# A nanobody on a glyoxalase surface

Our target is a glyoxalase from Bacteroidota, and the surface the nanobody covers combines strands, loops and parts of helices, with a mix of aromatic and charged side chains. All structures and binding changes described here are a model's predictions, not observations.

Target sequence: MIQPGKSIRTFIGAKNFEESCRFYETLEFQLNHHGKGFAYVSISPEIGFYLQDYYVKSWCENSMVFLEVEDLEAYLEKIISLDLPEKFPGVKVSPIRKDTWGNEFFIHDPAGVLWHIGQFTP

Starting nanobody: QVQLQESGGGSVQAGGSLRLSCVASGSTDNIYDMDWYRQAPGKQRELVAGINKNGRTDYGDFVKGRFTISRDNAKNTVYLQMDSLKPEDTAVYYCAAGDRPGYIFAPKYWGHGTQVTVSS

Backbone model:
Amino acid sequence: MIQPGKSIRTFIGAKNFEESCRFYETLEFQLNHHGKGFAYVSISPEIGFYLQDYYVKSWCENSMVFLEVEDLEAYLEKIISLDLPEKFPGVKVSPIRKDTWGNEFFIHDPAGVLWHIGQFTP
Amino acid sequence: QVQLQESGGGSVQAGGSLRLSCVASGSTDNIYDMDWYRQAPGKQRELVAGINKNGRTDYGDFVKGRFTISRDNAKNTVYLQMDSLKPEDTAVYYCAAGDRPGYIFAPKYWGHGTQVTVSS
């Protein structure tokens, strides 16, 4: 019998580690540095990922993450107020797109990782 | 397959300095992290300093700015400059290396160690 998993965390590369750290801090995620260009990025007490000073272009550009949030419109309003594209060249924030399964918007991080920020249809 | 060879250990009076070196040989293209650990008798091995492939560093809390790690990638060599040495720095110092990024993976390769003795 395979034991149930306790958690799952992705490894996200950084083209410029300091810039990626600033990006995720600007999103109000908490970085817990472990040194040598490696950090655990906490989104909430139960959710996070690893950010690493290691860059492979195809890994970053083919990586996608989906973050489910409670109030998508409020989340986007806050994200827009952060002015990410001005602070981080190459970062893009889309408008909300509606679909039958739910609603989402997109953020590319500085290394090209695609974040879906979304809410499922009840 | 990587071999690590430490050098530069020895005896020094408190307040003195030593410079450790560690040369990697074998399949060195895969080395990402190079670290120094130390172990005093009866104590657990602890991280002294680490440096990744891109030159980013980390230090154990006890270092408090007294030690500096550096890396010469062309020579596959890592150095530990140890200044303001204290008797509690007495330990065997080990070079270690890993082939993957991040601290969540234990070092894969270990040197044989070099003794550092600091007398009062």

Residues are numbered sequentially along each chain, without an antibody numbering scheme. Target residues are marked as such; all others belong to the nanobody. Each round mutates the best design so far, called the reference.

## CDR2 and its neighbouring loops

Round 1 makes Asp58→Val in CDR2. The starting design cannot be placed reliably on the target, so Asp58 has no contacts to describe. Following this mutation, the target is predicted to be bound better, and the variant becomes the reference. Val58 rests against target Gly35 and Lys36. A compact, uncharged side chain probably suits this spot because it can lie close to the backbone without burying a charge.

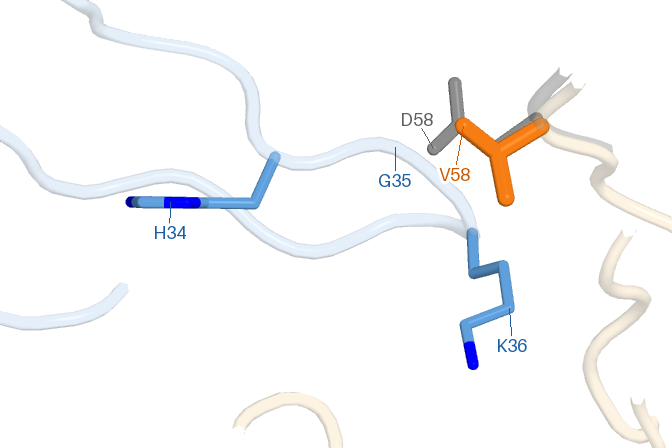
Asp58→Val beside target His34, Gly35 and Lys36, with the old side chain gray, the new one orange and target residues blue. The close-ups each come from a single predicted structure, whose polar contacts are dashed; the discussion ignores those that don't recur across predictions.

Round 2 combines Asp33→Ala, Gly50→Asp and Thr57→Lys. Asp33, in CDR1, forms a salt bridge with target Lys36, which the other two only graze. The predicted direction for binding is sharply downward, so the reference stays. The model finds no reliable pose. Losing the salt bridge is a plausible cause, but the three effects cannot be separated.

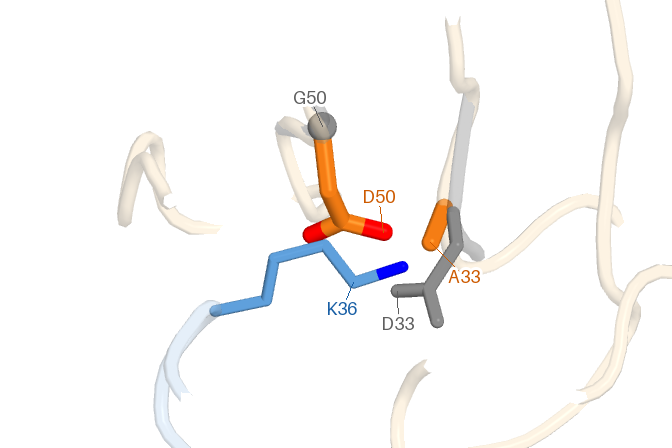
Asp33→Ala and Gly50→Asp near target Lys36, with the variant laid onto the earlier pose.

Round 3 tries Arg100→Lys in CDR3, where the arginine has no consistent contact with the target. What happens to predicted binding is that it stays about the same, and Arg100 is retained. Lysine finds no lasting partner either, as one might expect when exchanging positive side chains at a position that is not engaged in this pose.

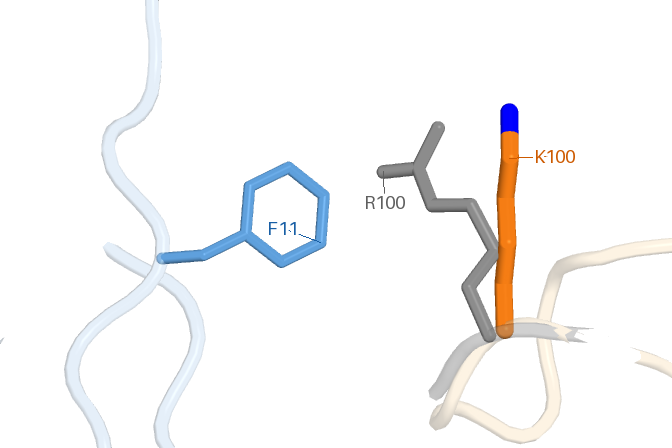
Arg100→Lys, shown with target Phe11.

Round 4 makes Val58→Gln, replacing the side chain that lies against target Gly35 and Lys36. If tested, it should come out roughly level with the reference, so valine stays. Glutamine keeps those contacts and adds a hydrogen bond to the backbone of target His34. That bond may only repay the cost of taking a flexible, polar group out of water.

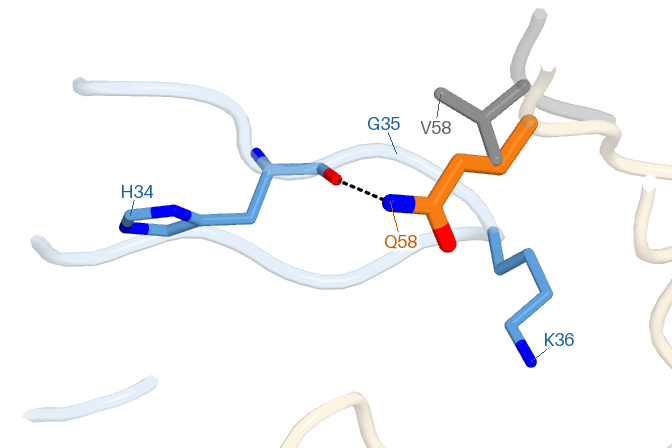
Val58→Gln beside target His34, Gly35 and Lys36.

Round 5 brings Ile51→Asp, Asn54→Glu and Thr57→Asp into CDR2. Ile51 and Thr57 skim target Lys36, while Asn54 sits against target Asp53, hydrogen-bonding to its side chain and backbone. Grafting this set onto the reference is predicted to loosen its grip greatly, and it is discarded. No dependable pose remains. Glu54 could repel target Asp53, and Asp51 puts a charge where nanobodies usually bury a hydrophobic group; either might be responsible.

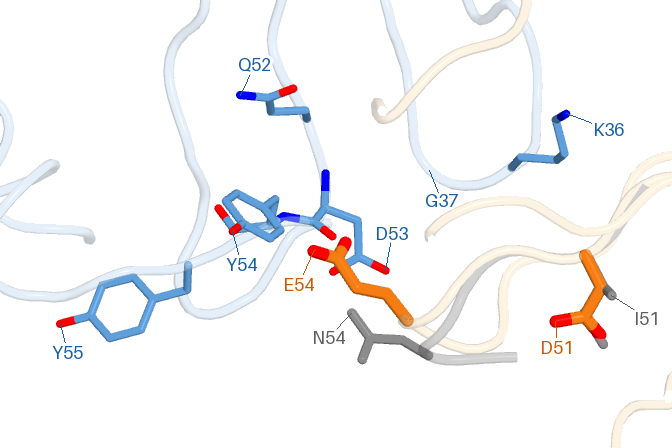
Asn54→Glu and Ile51→Asp laid onto the earlier pose, near target Lys36, Gly37 and Gln52 through Tyr55.

## CDR1, CDR3 and the surrounding contacts

Round 6 combines Tyr32→Ser, Thr57→Glu and Asp99→Glu. Tyr32 hydrogen-bonds to the backbone of target Asp53 and leans on target Tyr54. Thr57 grazes target Lys36, and Asp99 has no regular partner. With these mutations, the target is predicted to be bound better, giving a new reference.

The new side chains do little directly: Ser32 and Glu99 make no persistent contact, and Glu57 only brushes target Gly35 and Lys36. However, Arg100 now hydrogen-bonds to the backbone of target Lys36 and Gly37 and lies against target Tyr54, while Pro101 leaves target Gln52. Perhaps removing the tyrosine makes room for Arg100, though no mutation can be credited alone.

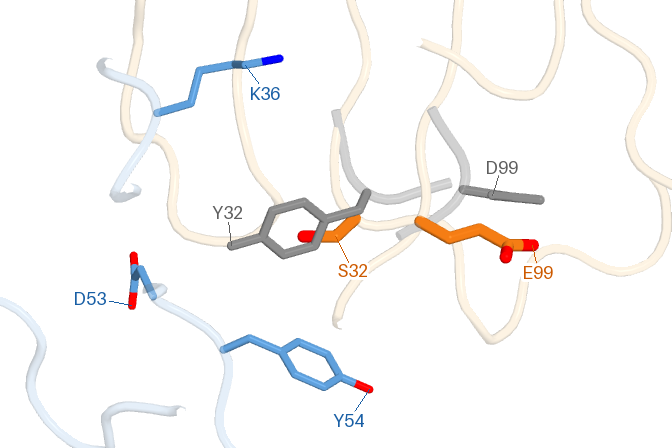
Tyr32→Ser and Asp99→Glu, shown with target Lys36, Asp53 and Tyr54.

Round 7 makes Asp35→Asn, Ile104→Phe and Phe105→Glu. Asp35 forms a salt bridge with target Lys36. Ile104 and Phe105 both contact target Phe11 and Phe38, and Phe105 also reaches target Tyr50. Predicted binding moves steeply downward, and the set is dropped. The variant cannot be placed with confidence. It neutralizes a partner of the lysine and puts a charge among aromatic rings, and both changes could be costly.

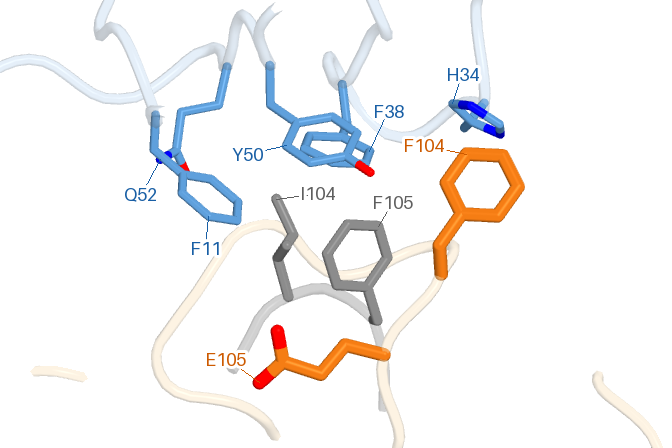
Ile104→Phe and Phe105→Glu laid onto the earlier pose, near target Phe11, His34, Phe38, Tyr50 and Gln52.

Round 8 tests Gly50→Thr, at a residue in only slight contact with target Lys36. What happens to binding, in the model, is that it falls a long way, so glycine stays. Again there is no reliable pose. A side chain here may crowd the target lysine or distort the nanobody around it, which would also fit the result with Asp50 in round 2.

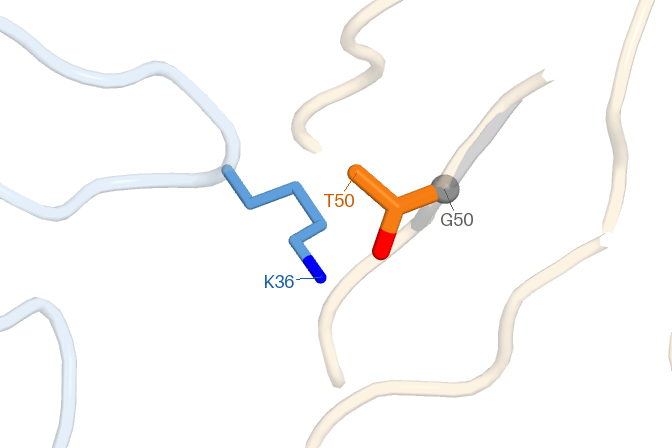
Gly50→Thr near target Lys36, with the variant laid onto the earlier pose.

Round 9 makes Val58→Ile, adding one carbon to the residue against target Gly35 and Lys36. If tested, it is expected to come out behind the reference, and it is not kept. Isoleucine touches the same residues, but Pro101 loses contact with target Trp59. The local contacts do not explain the decline. Possibly this branched side chain, less adaptable than glutamine, nudges the whole nanobody.

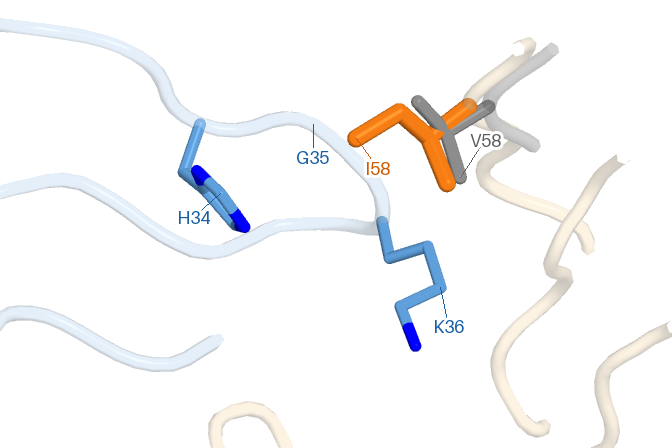
Val58→Ile beside target His34, Gly35 and Lys36.

## The middle of CDR3

Round 10 tries Arg100→Tyr. The arginine now bonds to the backbone of target Lys36 and Gly37 and rests on target Tyr54. Grafting tyrosine onto the reference loosens its predicted grip severely, so arginine stays. No convincing pose emerges. A rigid ring probably cannot reproduce the reach and hydrogen bonding of arginine. The neutral lysine result in round 3 came before this position was engaged.

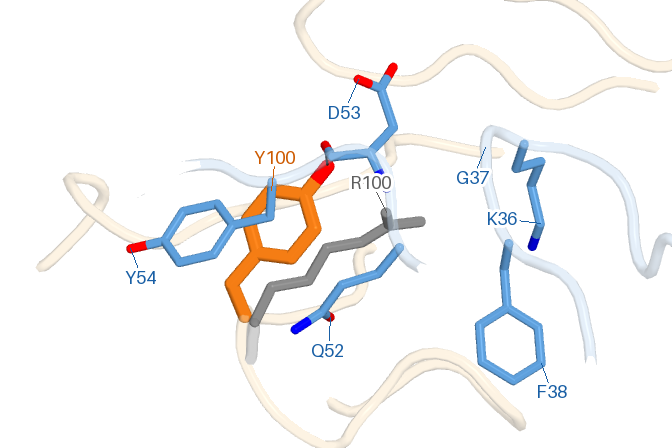
Arg100→Tyr, shown with target Lys36 through Phe38 and Gln52 through Tyr54.

Round 11 makes Ile104→Pro, where the isoleucine lies against target Phe11 and Phe38. Following this mutation, the target is predicted to be bound better, and the variant takes over as the reference.

Pro104 keeps contact with target Phe38, and its backbone accepts a hydrogen bond from target Lys36. Other hydrogen bonds appear from the backbones of Glu57, Arg100 and Gly102, to the backbone of target Lys36, to target Tyr54 and to target Gln52, respectively. Positions 104 and 105 both let go of target Phe11. Proline restricts backbone rotation, so it probably holds CDR3 in a shape that suits these bonds.

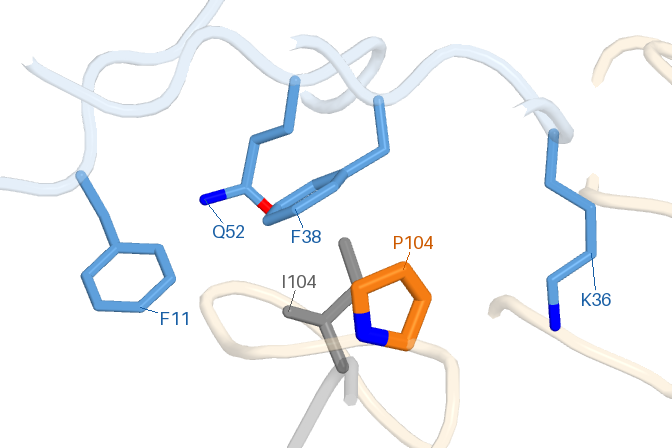
Ile104→Pro, shown with target Phe11, Lys36, Phe38 and Gln52.

Round 12 makes Pro101→Leu, replacing a ring that sits against target Tyr54 and Trp59. The direction for predicted binding is strongly downward, and proline is retained. Leucine hardly reaches target Trp59, and Arg100 loses its hydrogen bonds to target Lys36, Gly37 and Tyr54. Asp33 and Asn52 settle against target Lys36, without making up the difference. Pro101 seems both to fit the aromatic surface and to position its neighbour.

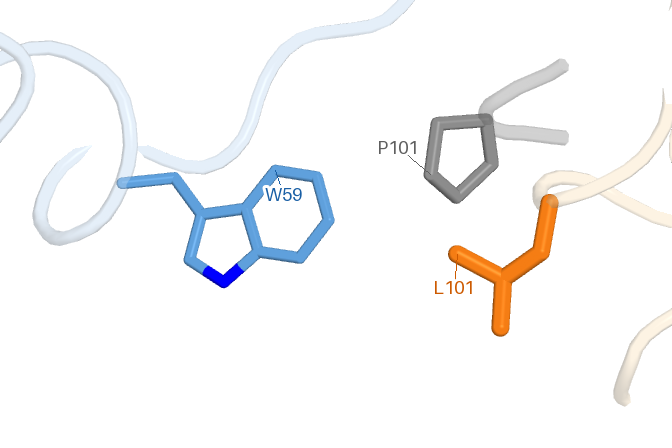
Pro101→Leu near target Trp59, with the old binder laid onto the new pose.

## Along target His34, Gly35 and Lys36

Round 13 combines Asp33→Gly, Ile51→Arg and Glu57→Leu. Asp33 makes its salt bridge with target Lys36, Ile51 grazes that residue, and Glu57 bonds to it backbone to backbone. What happens to predicted binding is that it drops far, leaving the reference unchanged. The model cannot settle on a pose. As in round 2, the salt bridge is removed, but an arginine at the normally buried position 51 is also suspect.

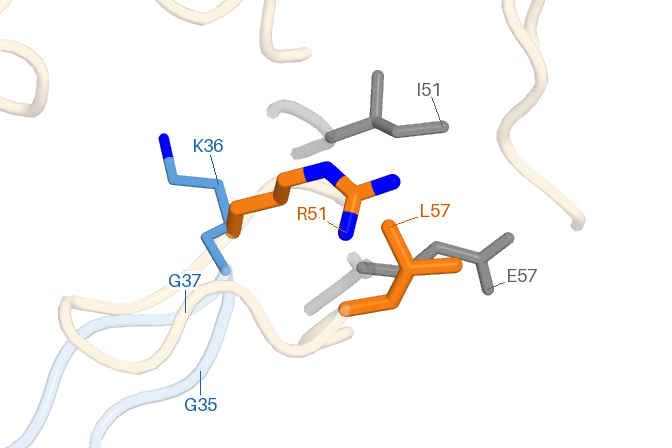
Ile51→Arg and Glu57→Leu laid onto the earlier pose, beside target Gly35, Lys36 and Gly37.

Round 14 tries Val58→Tyr, again at the contact with target Gly35 and Lys36. If tested, it should come out far behind the reference, so it is set aside. Tyrosine touches target Lys36 but no longer target Gly35. Asp33 loses its salt bridge, Asn52 its bond to the backbone of target Lys36, and Asn54 its close fit against target Asp53. Ser32, Pro104 and Phe105 gain contacts with target Tyr54, Lys36 and Phe38, respectively. The large ring appears to push the interface out of register.

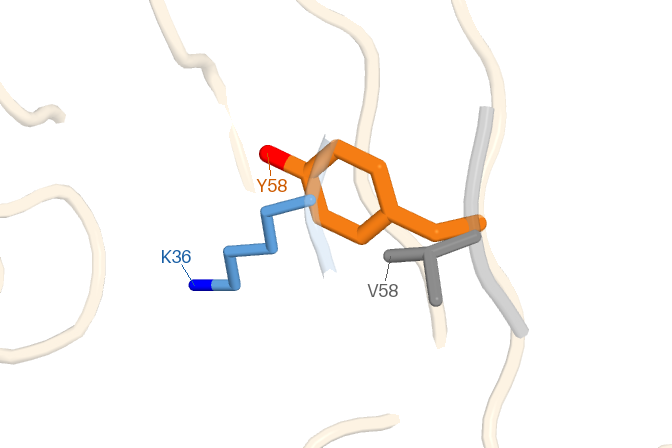
Val58→Tyr near target Lys36, with the old binder laid onto the new pose.

Round 15 restores starting residues with Glu57→Thr, Val58→Asp and Pro104→Ile. All three reference residues engage target Lys36, with Val58 also against target Gly35 and Pro104 against target Phe38. Grafting the old residues back is predicted to weaken the grip considerably, and the reference stands.

Thr57 keeps the backbone bond, but Asp58 touches only target Gly35, and Ile104 gives up its bond to target Lys36 while regaining target Phe11. Gly102, Tyr103 and Phe105 lose target Gln52, Phe38 and His34, respectively, although Asn52 gains contact with target Lys36 and Phe105 with target Tyr50. Rounds 1 and 11 suggest that positions 58 and 104 account for much of the decline.

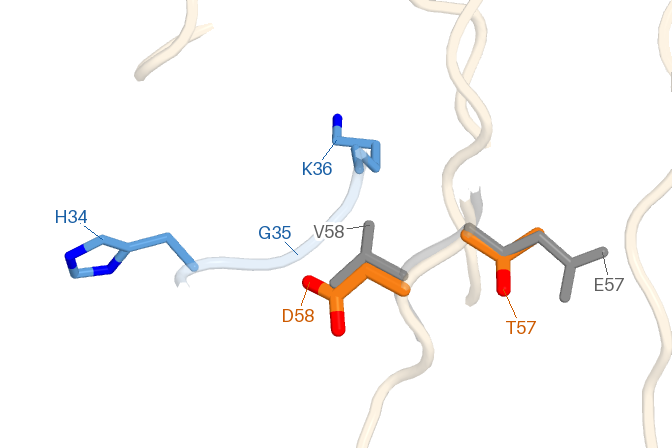
Val58→Asp and Glu57→Thr beside target His34, Gly35 and Lys36.

Round 16 tests Phe105→Glu alone. The phenylalanine now lies against target His34 and Lys36. Following this mutation, the target is expected to be bound far worse, so the ring stays. The variant has no trustworthy pose. Even beside a lysine, a negative charge apparently cannot replace a broad nonpolar surface, and this may have contributed in round 7 too.

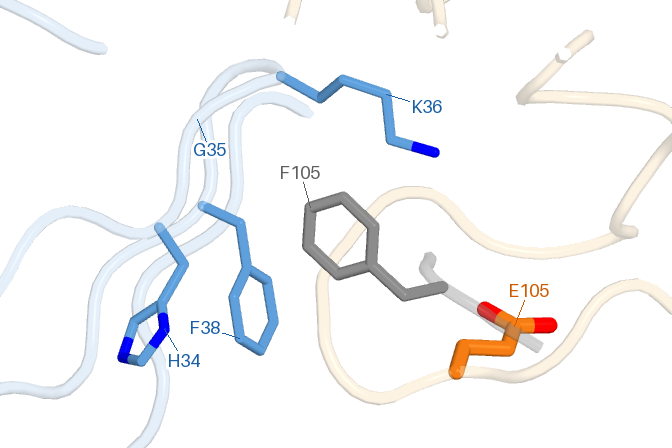
Phe105→Glu, shown with target His34, Gly35, Lys36 and Phe38.

Round 17 reverses a charge with Glu57→Arg, at the residue whose backbone bonds to that of target Lys36. Predicted binding moves in neither direction to any real extent, and glutamate is retained. Arg57 makes the same bond. A contact through the main chain presumably leaves the side chain free to vary.

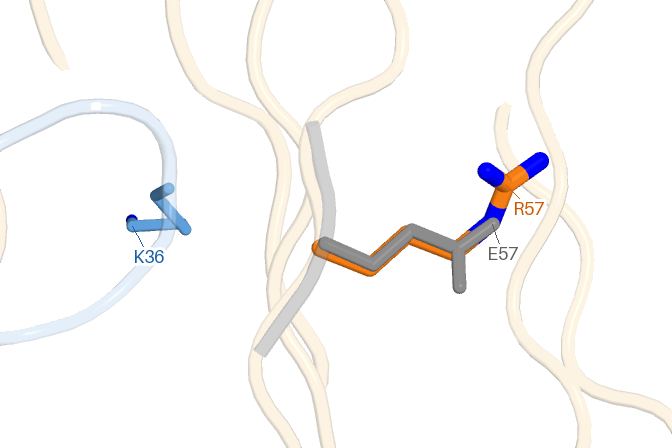
Glu57→Arg beside target Lys36.

## The interface as a whole

The best design is the one from round 11, carrying Tyr32→Ser, Thr57→Glu, Asp58→Val, Asp99→Glu and Ile104→Pro. It is predicted to bind far better than the start, with moderate confidence in the modelled interface.

Final nanobody: QVQLQESGGGSVQAGGSLRLSCVASGSTDNISDMDWYRQAPGKQRELVAGINKNGREVYGDFVKGRFTISRDNAKNTVYLQMDSLKPEDTAVYYCAAGERPGYPFAPKYWGHGTQVTVSS

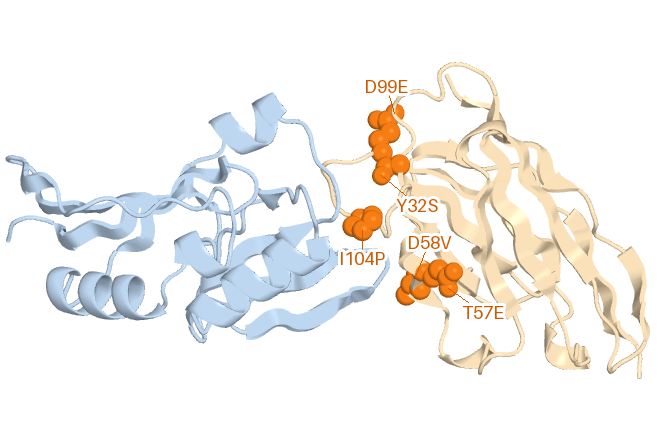
The final complex, with the target pale blue, the binder pale orange and side chains that differ from the start as orange spheres.

The predictions favor a binder built around target Lys36. Acidic Asp33 and Asp35 meet its charge, Asn52, Glu57 and Arg100 bond to its backbone, and Gly50 appears to leave it room. Nearby, Asn52 and Asn54 hydrogen-bond to target Asp53, and Arg56 forms salt bridges with target Glu18 and Asp53. Of these, only Gly50, Glu57 and Arg100 are mutated singly, so the other roles rest mainly on modelled contacts.

In CDR3, the model favors a long hydrogen-bond donor at 100, prolines at 101 and 104 against target Tyr54, Trp59 and Phe38, and an aromatic ring at 105 against target His34 and Lys36. Position 58 does best with valine or glutamine, while position 57 accepts either charge. The predictions argue against a side chain at 50, aspartate or added hydrophobic bulk at 58, tyrosine at 100, leucine at 101 and glutamate at 105, and, less directly, against removing the acids around target Lys36.